Student: The target is an ArnR1-like winged helix-turn-helix domain-containing protein from Candidatus Hydrogenedentes.

Target sequence: MAHNRAFVERQRDIRLEVLNRLYDQRSANAKPPSPDFVWERELLRTDCAPDEVRFALGYLAETGEIAADGCKYRITAAGIRAVERLLLDHEGD

Starting antibody Fv, with heavy (HC) and light (LC) chains each numbered sequentially: VH: EVQLVESGGGVVQPGGSLRLSCAVSGFRVKVYSMHWVRQAPGKGLDWVSLIRGFGSTGYYADSVKGRFTISRDSSKNSLYLQMNSLRTEDTALYYCAKQASFPPYGLAEPLDIWGQGTMVTVSS VL: DIQMTQSPSSLSASVGDRVTITCRASQSVSKYLNWYQQKPGKAPKLLIYVASNLESGVPSRFSGSGSGTDFTLTISSLQPEDFATYYCQQEWYSPRTFGPGTKVDIK

Tutor: Every structure here, and every gain, loss or tie, is computed rather than measured.

Student: Would HC Tyr32Glu/Phe102Gly strengthen how the binder grips the target?

Tutor: Yes, it is predicted to strengthen binding, and it becomes the running best. Position 32 has no steady contact before or after, and HC Gly102 gives up the ring that lay against target Tyr23. The contacts don't explain the gain.

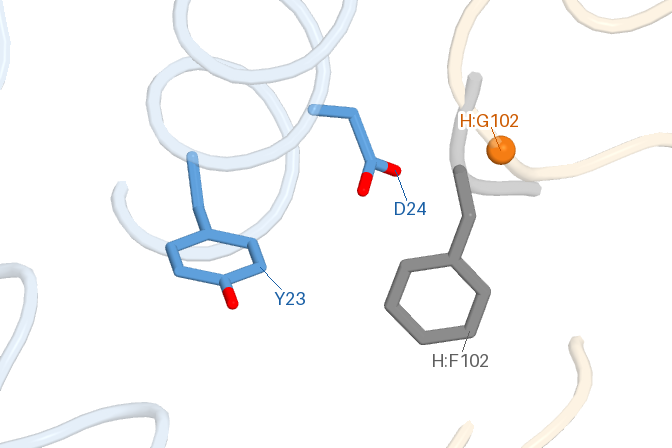
HC Phe102Gly near target Tyr23 and Asp24, with the old side chain gray, the new orange and target residues blue. In every panel, a dashed line is a polar contact in that particular model; the description keeps to bonds found in a majority of the models.

Student: Would HC Tyr59Thr make the binder better?

Tutor: Probably not; it looks worse. The tyrosine rests against target Asp47 and Cys48, while threonine reaches only Asp47. This loop seems to reward the ring's reach, so HC Tyr59 stays.

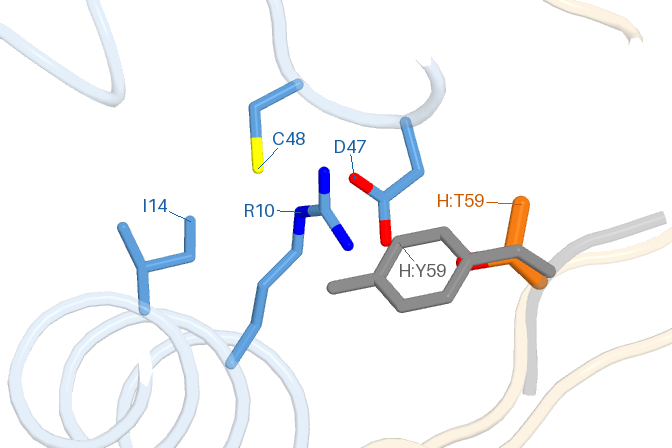
HC Tyr59Thr with target Arg10, Ile14, Asp47 and Cys48.

Student: Does HC Ser33Gly/Gly55Pro cost us anything in binding?

Tutor: Yes, a large loss is predicted, and the complex cannot be modelled reliably. HC Ser33 has no steady contact, and HC Gly55 only grazes target Asp13. Proline may forbid a backbone shape that CDR-H2 needs, though either swap could be responsible.

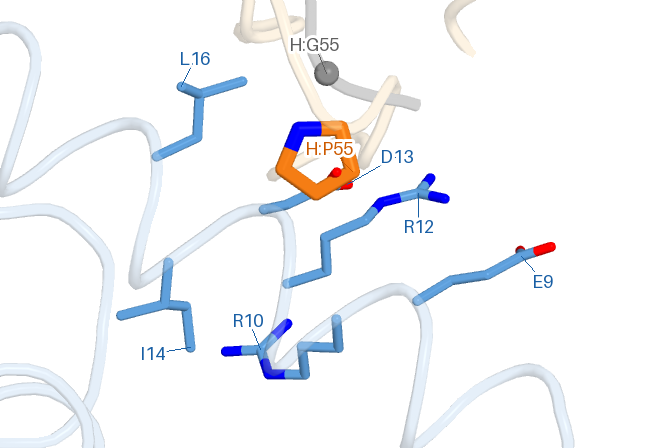
HC Gly55Pro laid onto the earlier pose, near target Arg12, Asp13 and Leu16.

Student: If HC Ser56Gly/Gly106Leu were adopted, would it be worth keeping?

Tutor: No, predicted binding declines sharply, with no trustworthy placement on the target. Glycine removes the HC Ser56 hydroxyl that bonds to target Asp13. HC Gly106 skims target Asp24, Gln25 and Ala28, where leucine may simply lack room.

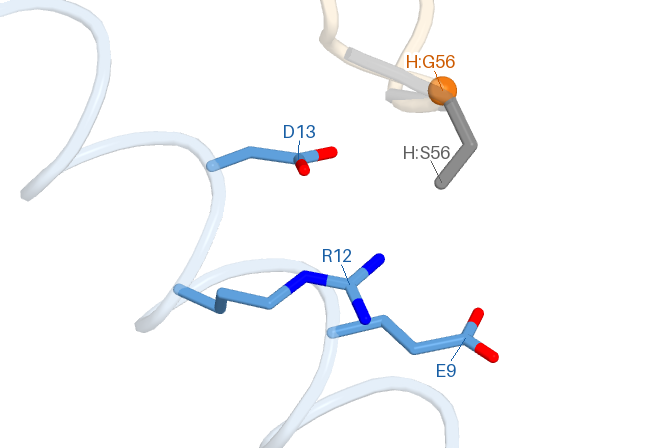
HC Ser56Gly laid onto the earlier pose, with target Glu9, Arg12 and Asp13.

Student: Would the HC Pro104Tyr/LC Tyr32Leu variant be preferred over the running best?

Tutor: No, the running best is predicted to bind far better. LC Tyr32 hydrogen-bonds to target Glu42 and lies against both it and Arg45; leucine keeps only Arg45. LC Glu91 also loses its salt bridge to that arginine. HC position 104 makes no steady contact either way, so a missing ring or a loosened CDR-H3 could be the cause.

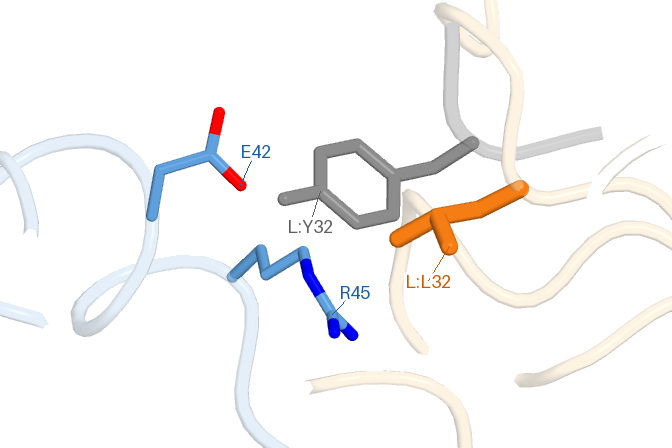
LC Tyr32Leu with target Glu42 and Arg45.

Student: Would HC Gly53Arg tighten the grip?

Tutor: Yes, the modelled grip tightens, making this the running best. Glycine hardly reaches target Asn20. Arginine lies against it, adds a backbone hydrogen bond to it and forms a salt bridge with target Asp24. A long, positive side chain apparently suits this acidic spot, outweighing hydrogen bonds lost to target His90 and Asp13.

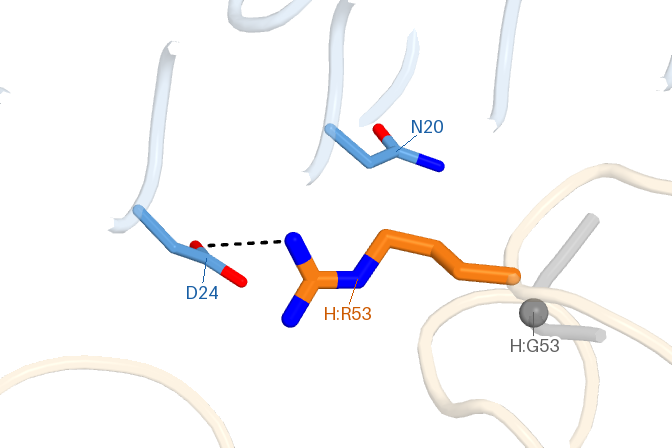
HC Gly53Arg with target Asn20 and Asp24.

Student: Would HC Leu107Phe improve the binder?

Tutor: Probably not; the prediction is worse. Leucine nestles among target Arg21, Gln25, Val38 and Glu42, with a backbone hydrogen bond to Arg45. Phenylalanine keeps all that and adds target Leu43, so lost contact isn't the explanation. The pocket may fit leucine's shape better, and we keep it.

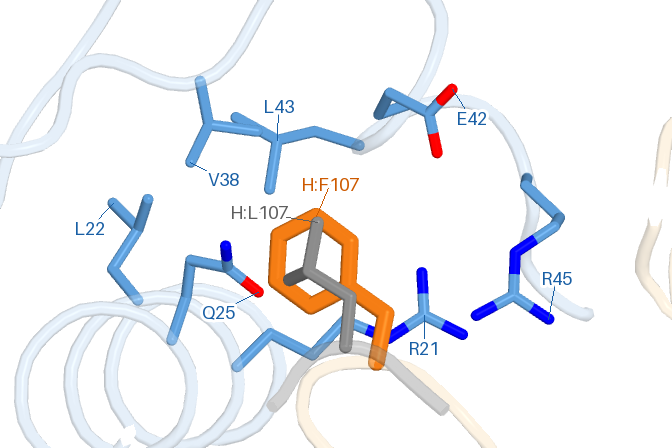
HC Leu107Phe among target Arg21, Gln25, Val38, Glu42, Leu43 and Arg45.

Student: Is there a binding cost to HC Gly55Phe/Pro103Thr?

Tutor: Yes, the computed loss is large. HC Phe55 presses on target Asp13, while HC Thr103 trades proline's packing on target Ser27 and Ala28 for a hydrogen bond to the Ser27 backbone. Nearby, HC Arg53 and HC Thr57 lose backbone hydrogen bonds to target Asn20 and Asp13. That suggests replacing HC Gly55 disturbs CDR-H2, though the swap isn't isolated.

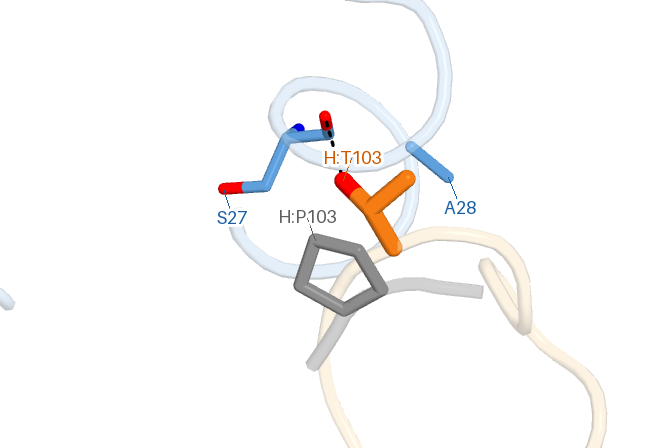
HC Pro103Thr with target Ser27 and Ala28.

Student: Would HC Leu50Tyr/Pro103Tyr be worth keeping?

Tutor: No, binding is expected to decline. HC Tyr50 packs against and hydrogen-bonds to target Asp47, which leucine only brushes. But HC Tyr103 touches only target Ala28, losing Ser27. Both pairs that replace HC Pro103 do poorly, so its compact, rigid ring may matter.

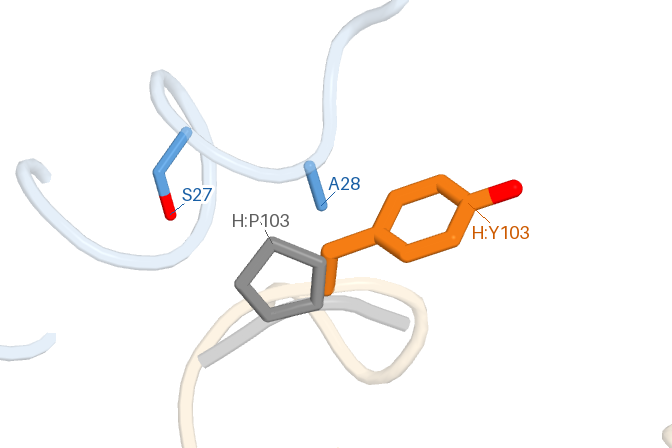
HC Pro103Tyr with target Ser27 and Ala28.

Student: Would HC Val31Met be preferred over the running best?

Tutor: No; neither is predicted to bind better. Valine touches target His90, and the longer methionine reaches Leu87 too. Extra nonpolar contact here seems to buy little, so valine stays.

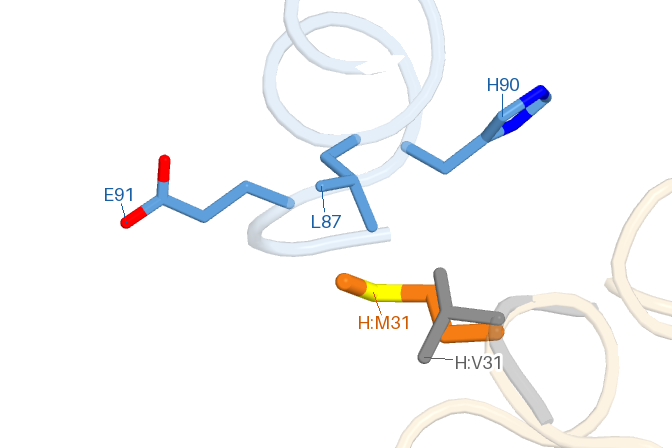
HC Val31Met with target Leu87, His90 and Glu91.

Student: Would HC Arg52Tyr/Ser56Tyr strengthen the hold on the target?

Tutor: Yes, predicted binding strengthens, and this becomes the running best. HC Arg52 forms salt bridges with target Glu17 and Asp47 but sits near the like-charged Arg21. Tyrosine lies against target Glu17, Leu44 and Asp47, hydrogen-bonding to the last. HC Tyr56 keeps the backbone bond to target Asp13 and adds packing on Glu9 and Arg12.

Student: What becomes of target Glu17's charge?

Tutor: HC Arg53 now pairs with it, though that arginine also comes near target Arg21. One arginine may be enough here, with the rings adding surface, but neither swap can take sole credit.

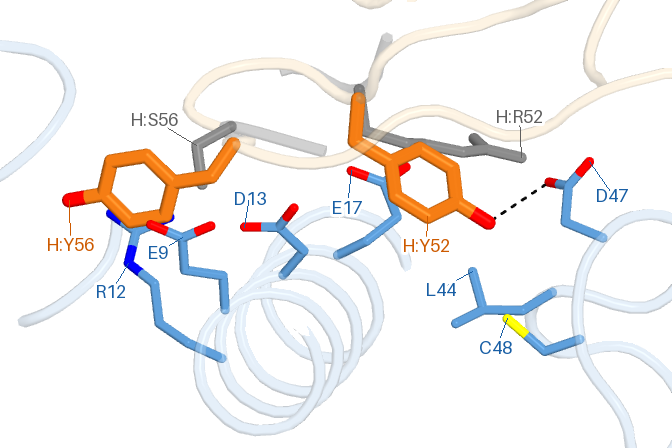
HC Arg52Tyr/Ser56Tyr with target Glu9, Arg12, Asp13, Glu17, Leu44 and Asp47.

Student: Would HC Tyr56Leu/LC Tyr32Phe make a better binder?

Tutor: Probably not; it looks unchanged, so both tyrosines stay. HC Leu56 keeps the contacts with target Glu9, Arg12 and Asp13. LC Phe32 loses target Glu42 but still rests on Arg45. The hydrogen bond to Glu42 therefore seems dispensable, and its loss alone probably doesn't explain the step with LC Tyr32Leu.

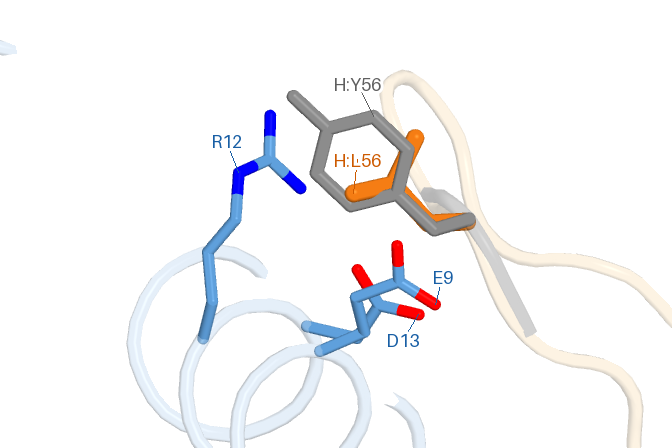
HC Tyr56Leu with target Glu9, Arg12 and Asp13.

Student: Does HC Phe54Leu/Leu107Ile cost us any binding?

Tutor: Yes, a loss is predicted. HC Leu54 still meets target Leu16, Leu86, Leu87 and His90, but loses the backbone hydrogen bond to Arg12. HC Ile107 keeps its packing, while one backbone bond moves from target Arg21 to Gln25. Exact shape may matter in either pocket, even among hydrophobic residues.

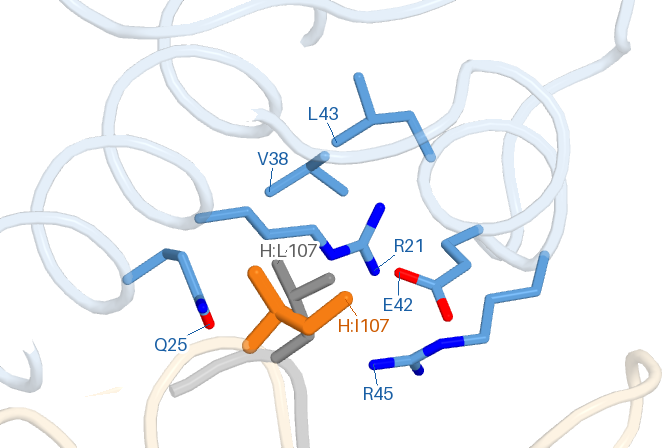
HC Leu107Ile among target Arg21, Gln25, Val38, Glu42, Leu43 and Arg45.

Student: If we adopted HC Ser33Asn/Tyr56Gln, would it earn its place?

Tutor: Not especially; computed binding barely changes, and we leave it behind. HC Asn33 hydrogen-bonds to target Glu17, which serine only grazes. HC Gln56 keeps target Glu9 and Asp13 but loses Arg12, and HC Phe54 slips off target Leu16. Gains and losses may cancel.

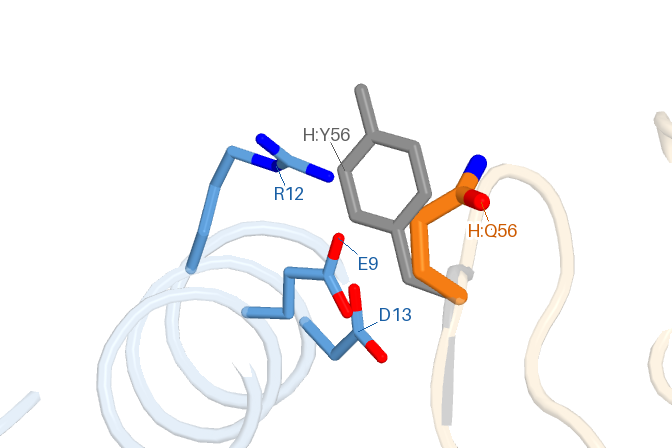
HC Tyr56Gln with target Glu9, Arg12 and Asp13.

Student: Would HC Pro104Tyr/Glu109Tyr engage the target better than the running best?

Tutor: No; the predictions are about level, so nothing carries forward. HC Pro104 brushes target Ala28, and its replacement makes no steady contact. HC Glu109 forms salt bridges with target Arg21 and Arg45 and a hydrogen bond to Thr46, but lies near the like-charged Asp47. Tyrosine instead packs on target Arg21 and hydrogen-bonds to Asp24, which may compensate. With HC Pro104Tyr tolerated here, LC Tyr32Leu looks the likelier cause of that earlier loss.

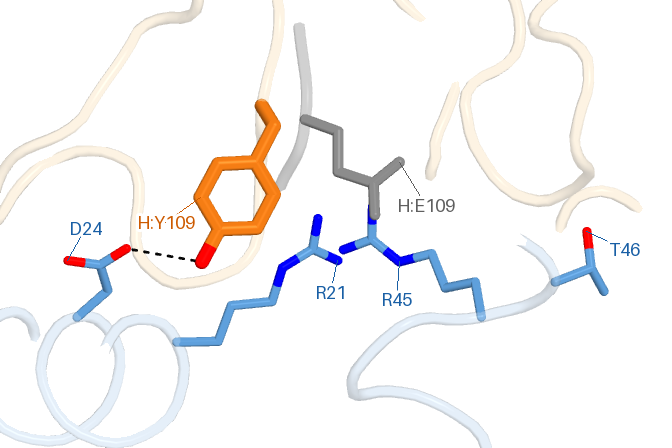
HC Glu109Tyr with target Arg21, Asp24, Arg45 and Thr46.

Student: Would HC Phe54Ser/LC Tyr32Glu strengthen the grip?

Tutor: No, the predicted grip is far weaker, and no reliable binding geometry emerges. Serine removes the ring covering target Leu16, Leu86, Leu87 and His90. Glutamate replaces the ring against target Arg45 and could put a negative charge beside Glu42. Either might be damaging.

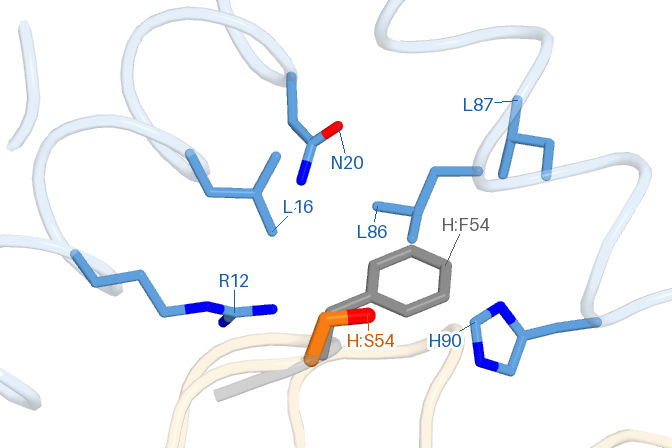
HC Phe54Ser laid onto the earlier pose, with target Arg12, Leu16, Asn20, Leu86, Leu87 and His90.

Student: Which design comes out best overall?

Tutor: The one carrying HC Tyr32Glu/Arg52Tyr/Gly53Arg/Ser56Tyr/Phe102Gly. It is predicted to bind far better than the start, with a confidently modelled interface.

Its sequence is: VH: EVQLVESGGGVVQPGGSLRLSCAVSGFRVKVESMHWVRQAPGKGLDWVSLIYRFGYTGYYADSVKGRFTISRDSSKNSLYLQMNSLRTEDTALYYCAKQASGPPYGLAEPLDIWGQGTMVTVSS VL: DIQMTQSPSSLSASVGDRVTITCRASQSVSKYLNWYQQKPGKAPKLLIYVASNLESGVPSRFSGSGSGTDFTLTISSLQPEDFATYYCQQEWYSPRTFGPGTKVDIK

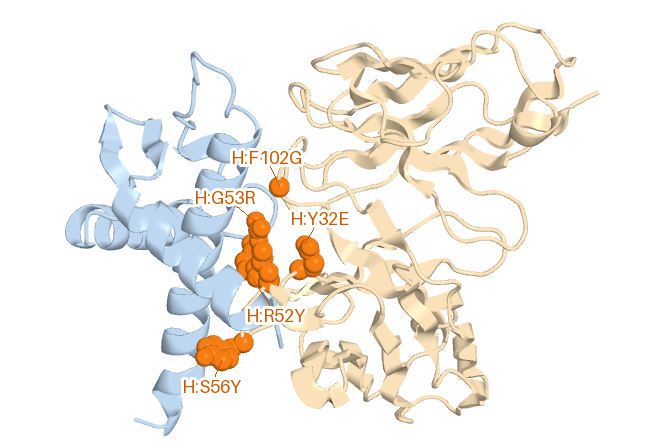
The final complex, target pale blue and binder pale orange, with side chains that differ from the start as orange spheres.

Student: So what does this target want from a binder?

Tutor: The predictions favor two hydrophobic anchors: HC Phe54 on the patch around target Leu86 and Leu87, and HC Leu107 in the pocket by target Val38. They favor arginine at HC 53, between target Glu17 and Asp24, tyrosines at HC 52 and HC 59 around target Asp47, and an aromatic ring at LC 32 against target Arg45. LC Glu91 and LC Arg96 complete the charge pairing with target Arg45 and Asp47, though neither is varied.

HC 56 appears to accept tyrosine, leucine or glutamine, each keeping the backbone bond to target Asp13, and HC 31 and HC 109 also look tolerant. The predictions argue against shortening HC Tyr59 or enlarging HC Leu107. Less certainly, since these swaps come in pairs, they discourage shrinking HC Phe54, losing the LC 32 ring, or replacing HC Gly55, HC Pro103 or HC Gly106. Throughout, they favor side chains that fit their site over ones that merely touch more of it.